Engineer: A phenylalanine lies among tryptophans at the heart of this site on acyloxyacyl hydrolase from Pseudomonas.

The target sequence, possibly one domain of the protein, is: MKKNILSVLVFCAVCNGAQAVELSGALGATSQGGLTARAALGFNWDKAWLESSTGKLTGYWDLGYTYWESGKEAGARHSLSFAPVFVYEFGQGDIKPFIEAGVGVAMFSGTNAGDQKFGSSFNFEDRIGAGLKFGDTQKVGVRATHYSNAGIKEPNDGIESYALFYSHSI

The starting minibinder, 65 residues long, is: SYLIELVKRVLDKMAKLINQMIDTMIKEGATANDIGIPAGLIAIYIRLKQFLKRLEEEEAREKNQ

Predicted starting complex, target first:
Amino acid sequence: MKKNILSVLVFCAVCNGAQAVELSGALGATSQGGLTARAALGFNWDKAWLESSTGKLTGYWDLGYTYWESGKEAGARHSLSFAPVFVYEFGQGDIKPFIEAGVGVAMFSGTNAGDQKFGSSFNFEDRIGAGLKFGDTQKVGVRATHYSNAGIKEPNDGIESYALFYSHSI
Amino acid sequence: SYLIELVKRVLDKMAKLINQMIDTMIKEGATANDIGIPAGLIAIYIRLKQFLKRLEEEEAREKNQ
């Protein structure tokens, strides 16, 4: 328990500039049809760029847990991921479309998941997504993520999750 | 192609923003957030540049057919 508390404190210190915390969930599928389920905390930045009448660029630190359904190459797997995620929000209204992108890291509970082999428990996360933001408190959207070790070890098939997600301020 | 030119324009805007963030760090000092955020944008830039390279290679292959 003490080590888990220290890990949380370290992440909180890194995200000390965040104004709000969001809790999110996502349900999705891999390219091979396996179920994915994700729960995450988002620590919003208090910074913005490219501000105009069109919109603005902002972002958050994303800390997530993903469940990966068993498949041909693996039993059930678990991953922890961490990424800076950039978000471009369109418009100024109560309902704002947005797009997001991020590159981060993940640790898997094995060197494989579903039908795929990675060669390593450590992998990079590439993320893109789009959705709608309501009243600065809620988001709904679609997201594609890709995990691979960038050729550090073989095999490196990588794995994708294509998901629907919902987040709410807490 | 149109997609290649769009990606190039996005990369150019990203490069300018990255430089702006770095300039701010030099002038005002850096926190952990101040370092991690431009590092994240650089990582996205690299991924998009790799994508551009694949698009350009695909276009070259089509010209050789």
């Amino acid at each position: 328990m003490k080590k888990n508390i220290l890990s949380v404190l370290v992440f909180c210190a890194v995200c000390n500039g965040a104004q709000a915390v969001e809790l999110s969930g996502a349900l999705g599928a891999t390219s091979q049809g396996g179920l994915t389920a994700r729960a995450a905390l988002g620590f919003n930045w208090d910074k913005a760029w490219l501000e105009s009448s069109t919109g603005k660029l902002t972002g958050y630190w994303d800390l997530g847990y993903t469940y990966w359904e068993s498949g041909k190459e693996a039993g059930a797997r678990h991953s922890l991921s961490f990424a800076p995620v950039f978000v471009y929000e369109f418009g100024q209204g109560d309902i704002k479309p947005f797009i997001e992108a991020g590159v981060g890291v993940a640790m898997f509970s094995g060197t494989n998941a579903g039908d795929q082999k990675f060669g390593s428990s450590f992998n990079f996360e590439d993320r893109i997504g789009a959705g709608l933001k309501f009243g600065d408190t809620q988001k709904v959207g679609v997201r594609a993520t890709h995990y691979s070790n960038a050729g550090i070890k073989e095999p490196n098939d990588g794995i994708e999750s294509y998901a629907l997600f919902y987040s709410h301020s807490i | 192609s149109y997609l290649i030119e769009l990606v190039k324009r996005v990369l150019d805007k990203m490069a300018k923003l990255i430089n702006q963030m770095i300039d701010t760090m030099i002038k005002e000092g850096a926190t952990a957030n101040d370092i991690g955020i431009p590092a994240g944008l650089i990582a996205i830039y690299i991924r998009l540049k790799q994508f551009l390279k694949r698009l350009e290679e695909e276009e070259a292959r089509e010209k050789n057919q």

How do they meet?

Analyst: The structures and outcomes here all come from computation, with no experiment behind them. That phenylalanine, target F86, meets I37, L41 and I44 on the binder's second helix, while L17 and M21 on the first helix rest against target W49. Binder D34 and R47 form salt bridges with target K47 and D126, respectively.

Engineer: Each mutant builds on the best design so far, the template. What does K53R do?

Analyst: Binder K53, on the second helix, has no lasting contact with the target. The edit is predicted to be neutral, so the template stays. Arginine keeps the charge and finds no partner either.

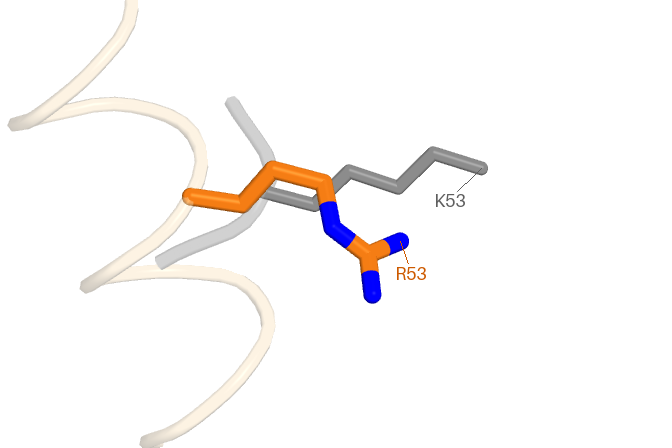
K53R is shown with the old side chain gray and the new one orange; target residues, blue when drawn, are out of range here. Only one of the repeated predictions is pictured each time, with dashes for its possible hydrogen bonds; the discussion ignores those that don't recur across predictions.

Engineer: What about A43M?

Analyst: Binder A43, on the second helix, sits against V103 in a target strand. Methionine is predicted to be strongly deleterious. The binder can no longer be placed reliably, perhaps because the longer side chain lacks room.

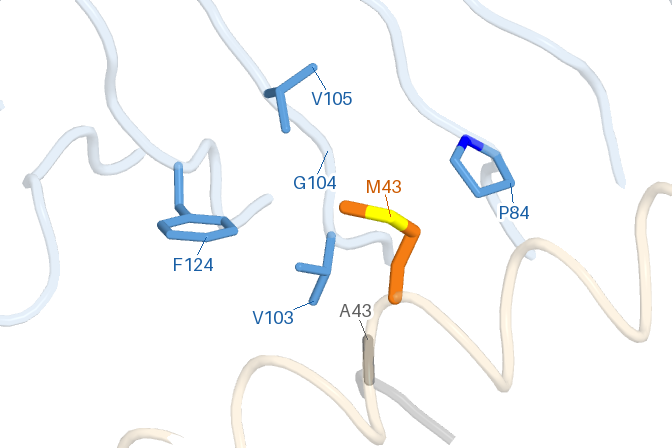
A43M is shown with target P84, V103, G104, V105 and F124.

Engineer: And R47H?

Analyst: Binder R47 touches target V103 as well as pairing with D126. This mutant is predicted to be deleterious. Histidine still reaches V103 and hydrogen-bonds to D126, but the salt bridge disappears. A shorter, mostly uncharged side chain probably suits the carboxylate less well.

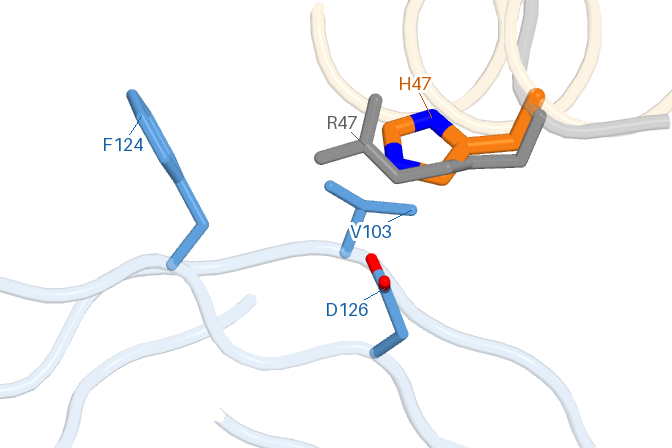
R47H appears beside target V103, F124 and D126.

Engineer: How does Y2W/M14I fare?

Analyst: Neither of these first-helix residues engages the target consistently. Together the edits are predicted to be neutral, and they aren't kept. The replacements also stay out of the interface.

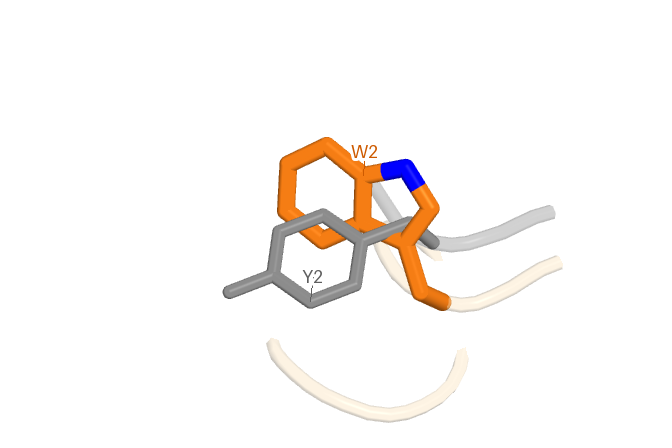
Y2W is shown with no target residue near enough to draw.

Engineer: What happens with N33V?

Analyst: Binder N33, early in the second helix, hydrogen-bonds to target W61. Valine is predicted to be beneficial, and this mutant becomes the template. It lies against W61, so nonpolar contact with the indole ring may more than repay the lost hydrogen bond.

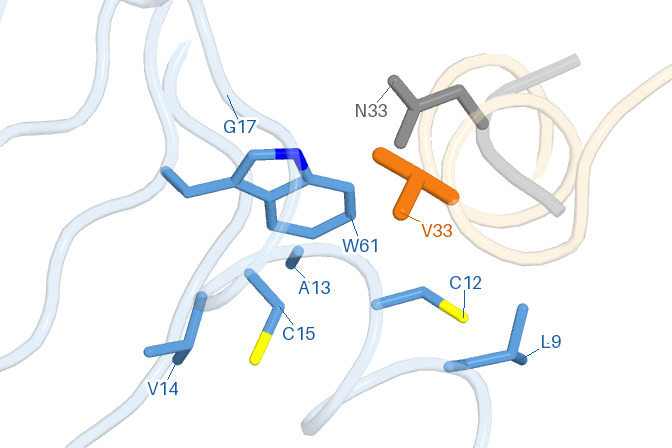
N33V is shown with target W61 and nearby residues including L9, C12 and V14.

Engineer: And A43T on that template?

Analyst: The alanine's methyl group faces target V103. Threonine is predicted to be highly deleterious. It still touches V103, which gains contact with binder I44 and loses it with binder R47. Taken with methionine, this suggests that extra bulk disturbs how the helix sits.

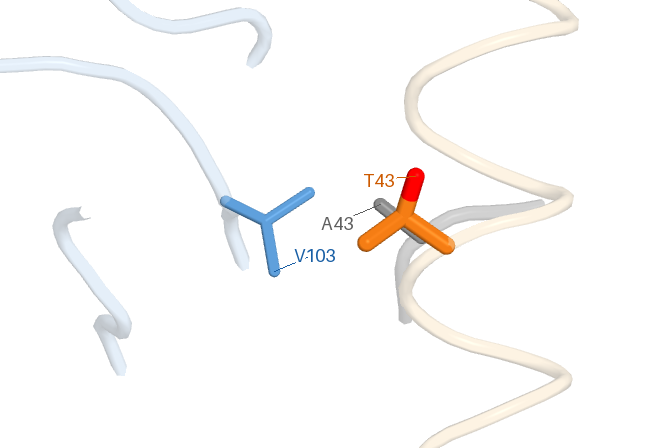
A43T appears next to target V103.

Engineer: What does P38A/K49R do?

Analyst: Both positions are on the second helix, without a regular target partner. The pair is predicted to be beneficial and is carried forward. Neither new residue gains a partner, and binder V33 slips to only grazing target W61, so contacts don't explain the gain. Removing a proline may steady the helix, but the two edits aren't separated.

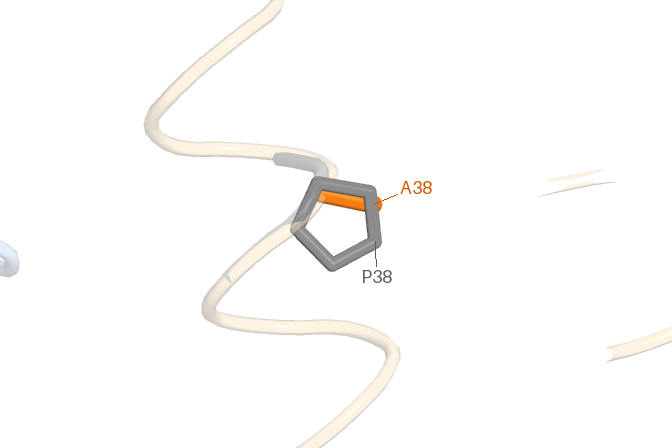
P38A is shown with no target residue within drawing range.

Engineer: How about M14I/V33N?

Analyst: Binder M14 is outside the interface, and V33 now just brushes target W61. The combination is predicted to be beneficial and becomes the template. N33 restores the hydrogen bond to W61, while I14 makes no persistent contact. Asparagine may be preferable once valine's contact has faded. However, I14 could contribute, since its earlier neutral result comes with Y2W on another template.

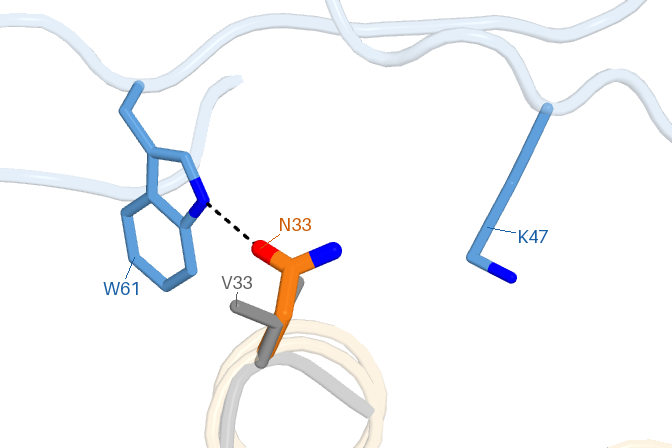
V33N is shown with target K47 and W61.

Engineer: What comes of I37Y/G40F?

Analyst: Binder I37 nestles among target F86 and the loop residues W45, K47 and W49. Binder G40, a turn along, skims target P84 and F86. The mutant is predicted to be strongly deleterious. Y37 keeps the loop contacts but loses F86, and F40 meets target W61 and P84. Binder N33 loses its hydrogen bond, while A43 and I44 part from target V103 and A101, respectively. Either ring, or both, may lever the helix out of position.

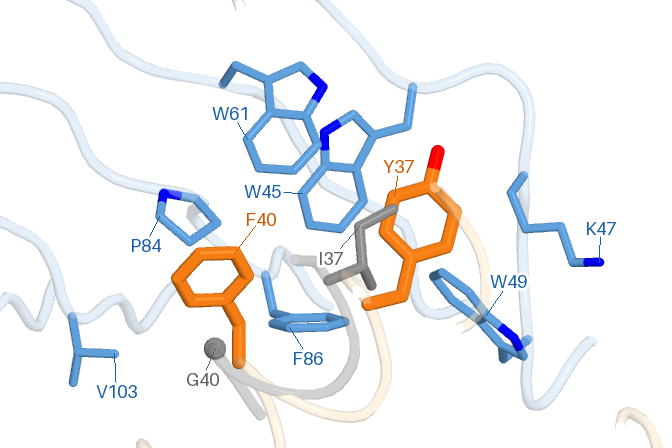
I37Y/G40F appears among target W45, K47, W49, W61, P84, F86 and V103.

Engineer: And M21I/I37F?

Analyst: Binder M21 leans on target W49, part of the cluster around I37. These edits are predicted to be severely deleterious. No dependable arrangement of the complex emerges, so there are no contacts to interpret. The ring at 37 is a suspect, though M21I may share the blame.

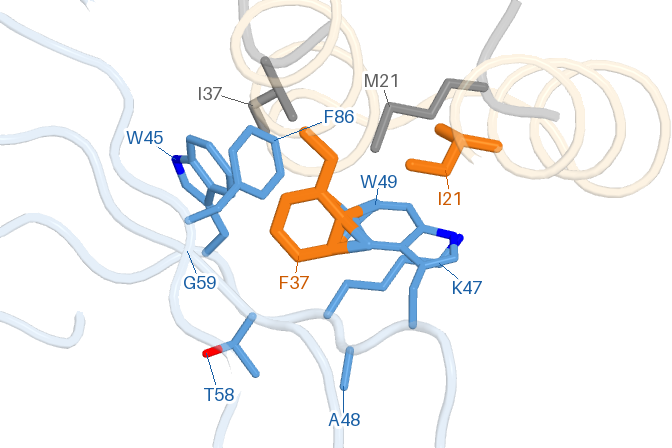
M21I/I37F is shown with target residues including W45, K47, W49 and F86.

Engineer: What does I37W do alone?

Analyst: It replaces the isoleucine linking the target's W45, K47 and W49 with F86. Tryptophan is predicted to be strongly deleterious. It keeps W45 and F86 but trades K47 and W49 for target G59, Y60, W61, P84 and V85. Binder L17 and M21 pick up target L50 and W45, while binder R47 leaves V103. Every aromatic tried at 37 occurs in a much poorer mutant, suggesting that a compact shape matters more than reach.

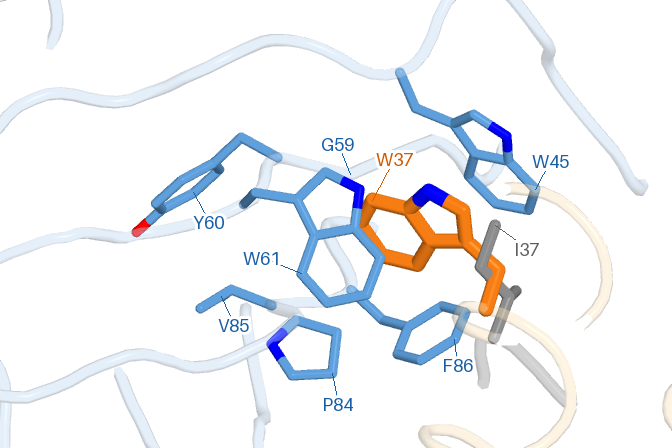
I37W appears with target W45, G59, Y60, W61, P84, V85 and F86.

Engineer: What about E5D?

Analyst: Binder E5, early in the first helix, has no stable target partner. The swap is predicted to be neutral and isn't adopted. Aspartate carries the same charge and is equally uninvolved.

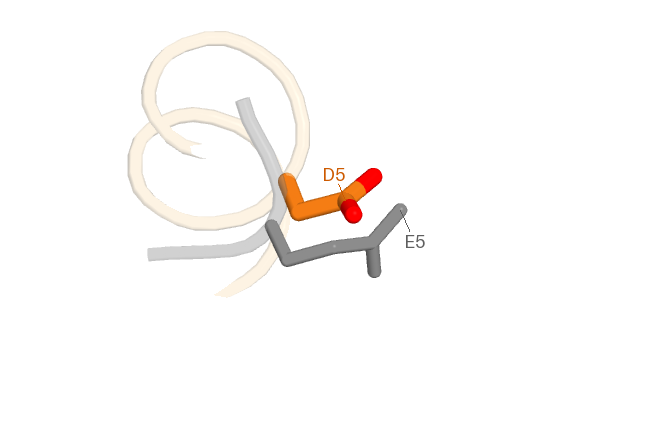
E5D is shown with no target residue close enough to include.

Engineer: And T31S?

Analyst: Binder T31 lies in the loop between the helices, without sustained target contact. Serine is predicted to be neutral, leaving the template unchanged. It adds no interaction, and the missing methyl group seems unimportant.

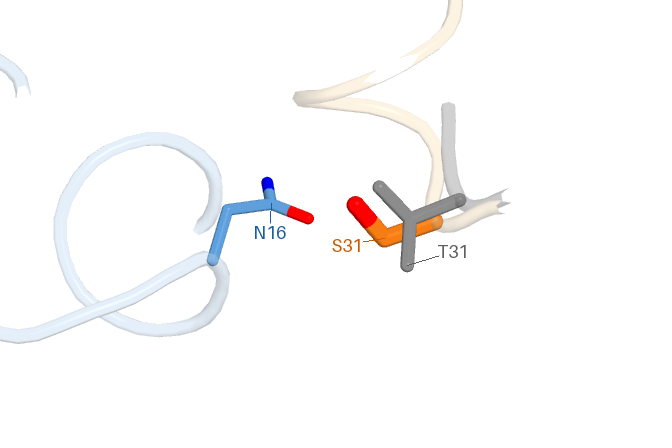
T31S is shown near target N16.

Engineer: How does I44V turn out?

Analyst: Binder I44 covers F86, A101 and G102 on the target's strands. Shortening it is predicted to be neutral, so isoleucine stays. Valine retains A101 and G102 but loses F86, a contact that may be dispensable while binder I37 and L41 hold that ring.

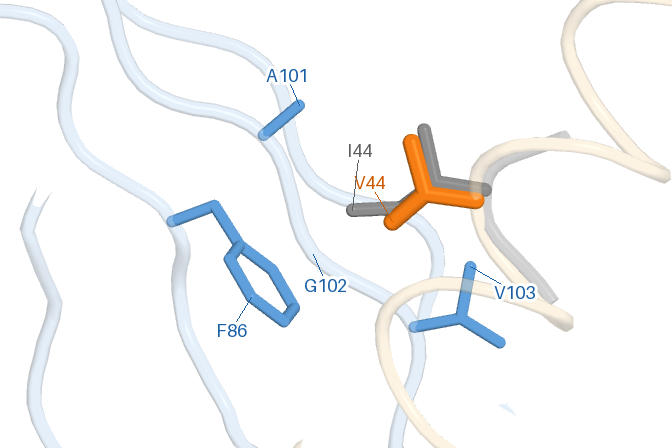
I44V appears with target F86, A101, G102 and V103.

Engineer: What happens with G36Q/L41Y?

Analyst: On the second helix, G36 lightly touches target W61 and P84, and L41 presses against F86. The pair is predicted to be highly deleterious. The binder's placement becomes uncertain. Either larger side chain could crowd the interface, but their effects can't be told apart.

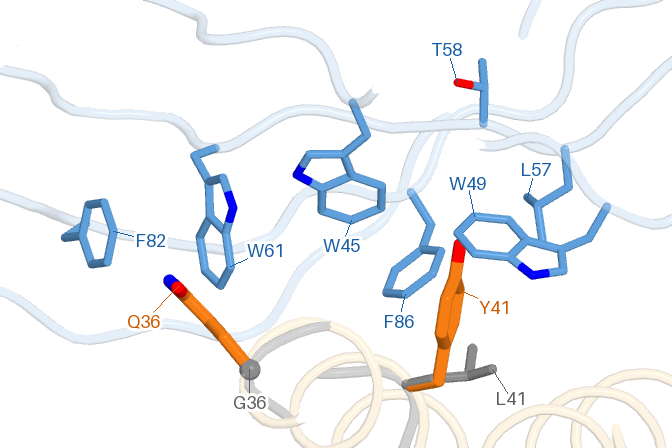
G36Q/L41Y is laid onto the template's pose, with target residues including W49, L57, W61 and F86.

Engineer: And L41F?

Analyst: The leucine's partner is target F86. Phenylalanine is predicted to be deleterious by a wide margin. It keeps F86 and adds target W49 and L57, so the contacts alone don't explain the drop. A rigid ring may fit less comfortably than leucine, which would agree with the tyrosine mutant.

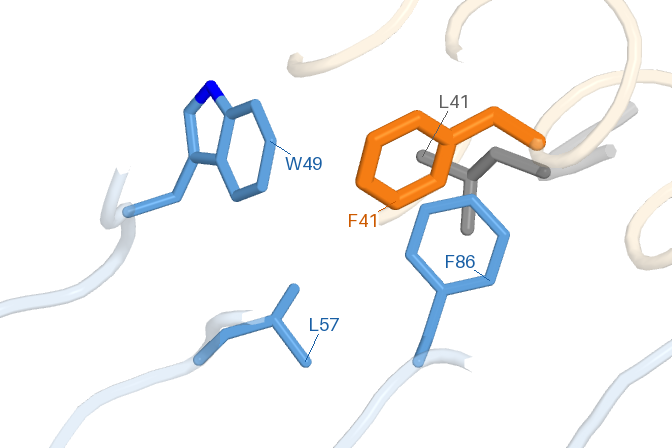
L41F is shown with target W49, L57 and F86.

Engineer: What about L41F/I44G?

Analyst: Both original residues touch target F86, and I44 also spans A101 and G102. This mutant is predicted to be strongly deleterious. F41 again meets target W49, L57 and F86, while G44 only grazes V103. Binder I37 loses F86, and binder R47 fits less closely against D126. L41F alone is already very costly, so glycine's share is unclear.

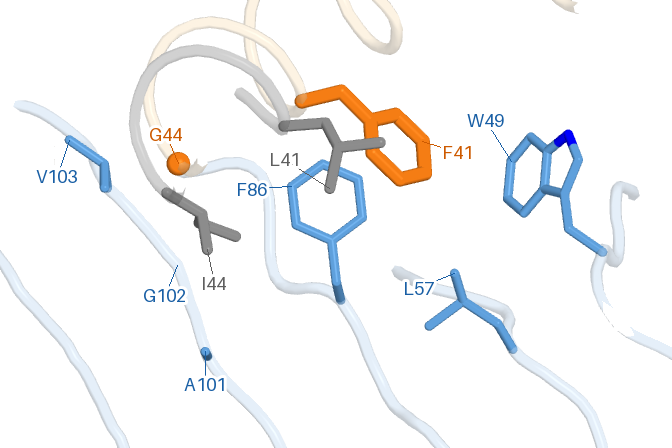
L41F/I44G appears with target W49, L57, F86, A101, G102 and V103.

Engineer: Which design comes out best overall?

Analyst: The one carrying M14I/P38A/K49R, with position 33 back to asparagine. Together these edits are predicted to be strongly beneficial relative to the start. None makes a lasting target contact, so they may act through the binder's own fold.

Its sequence is: SYLIELVKRVLDKIAKLINQMIDTMIKEGATANDIGIAAGLIAIYIRLRQFLKRLEEEEAREKNQ

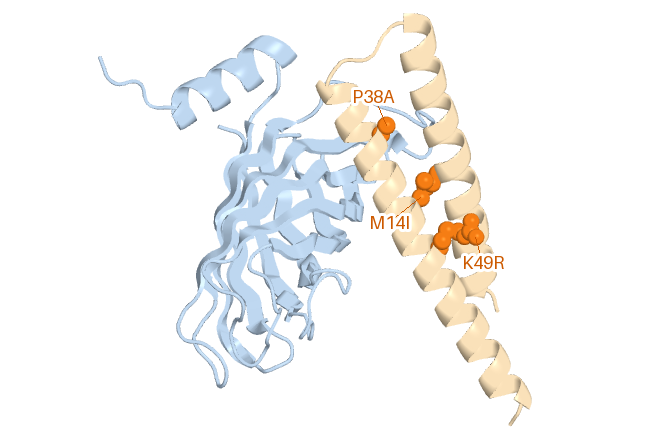
The whole final complex is shown with the target pale blue, the binder pale orange and the side chains changed by M14I/P38A/K49R as orange spheres.

Engineer: So what does this target want from a binder?

Analyst: The predictions favor a closely seated helix with aliphatic side chains against the target's aromatics: I37 between the tryptophan-bearing loop and F86, L41 on F86, and isoleucine or valine at 44 over target A101 and G102. Position 43 does best as a small alanine against target V103, and 47 as an arginine paired with target D126.

The best design also keeps L17 and M21 on target W49 and D34 on target K47, though no mutant isolates their worth. Against target W61, the choice of asparagine or valine at 33 appears to depend on the surrounding sequence.

The predictions argue against aromatic rings at 37 and 41, extra bulk at 43 and histidine at 47. Keeping glycine at 36 and 40 and avoiding proline at 38 also look sensible, although that evidence comes only from paired edits.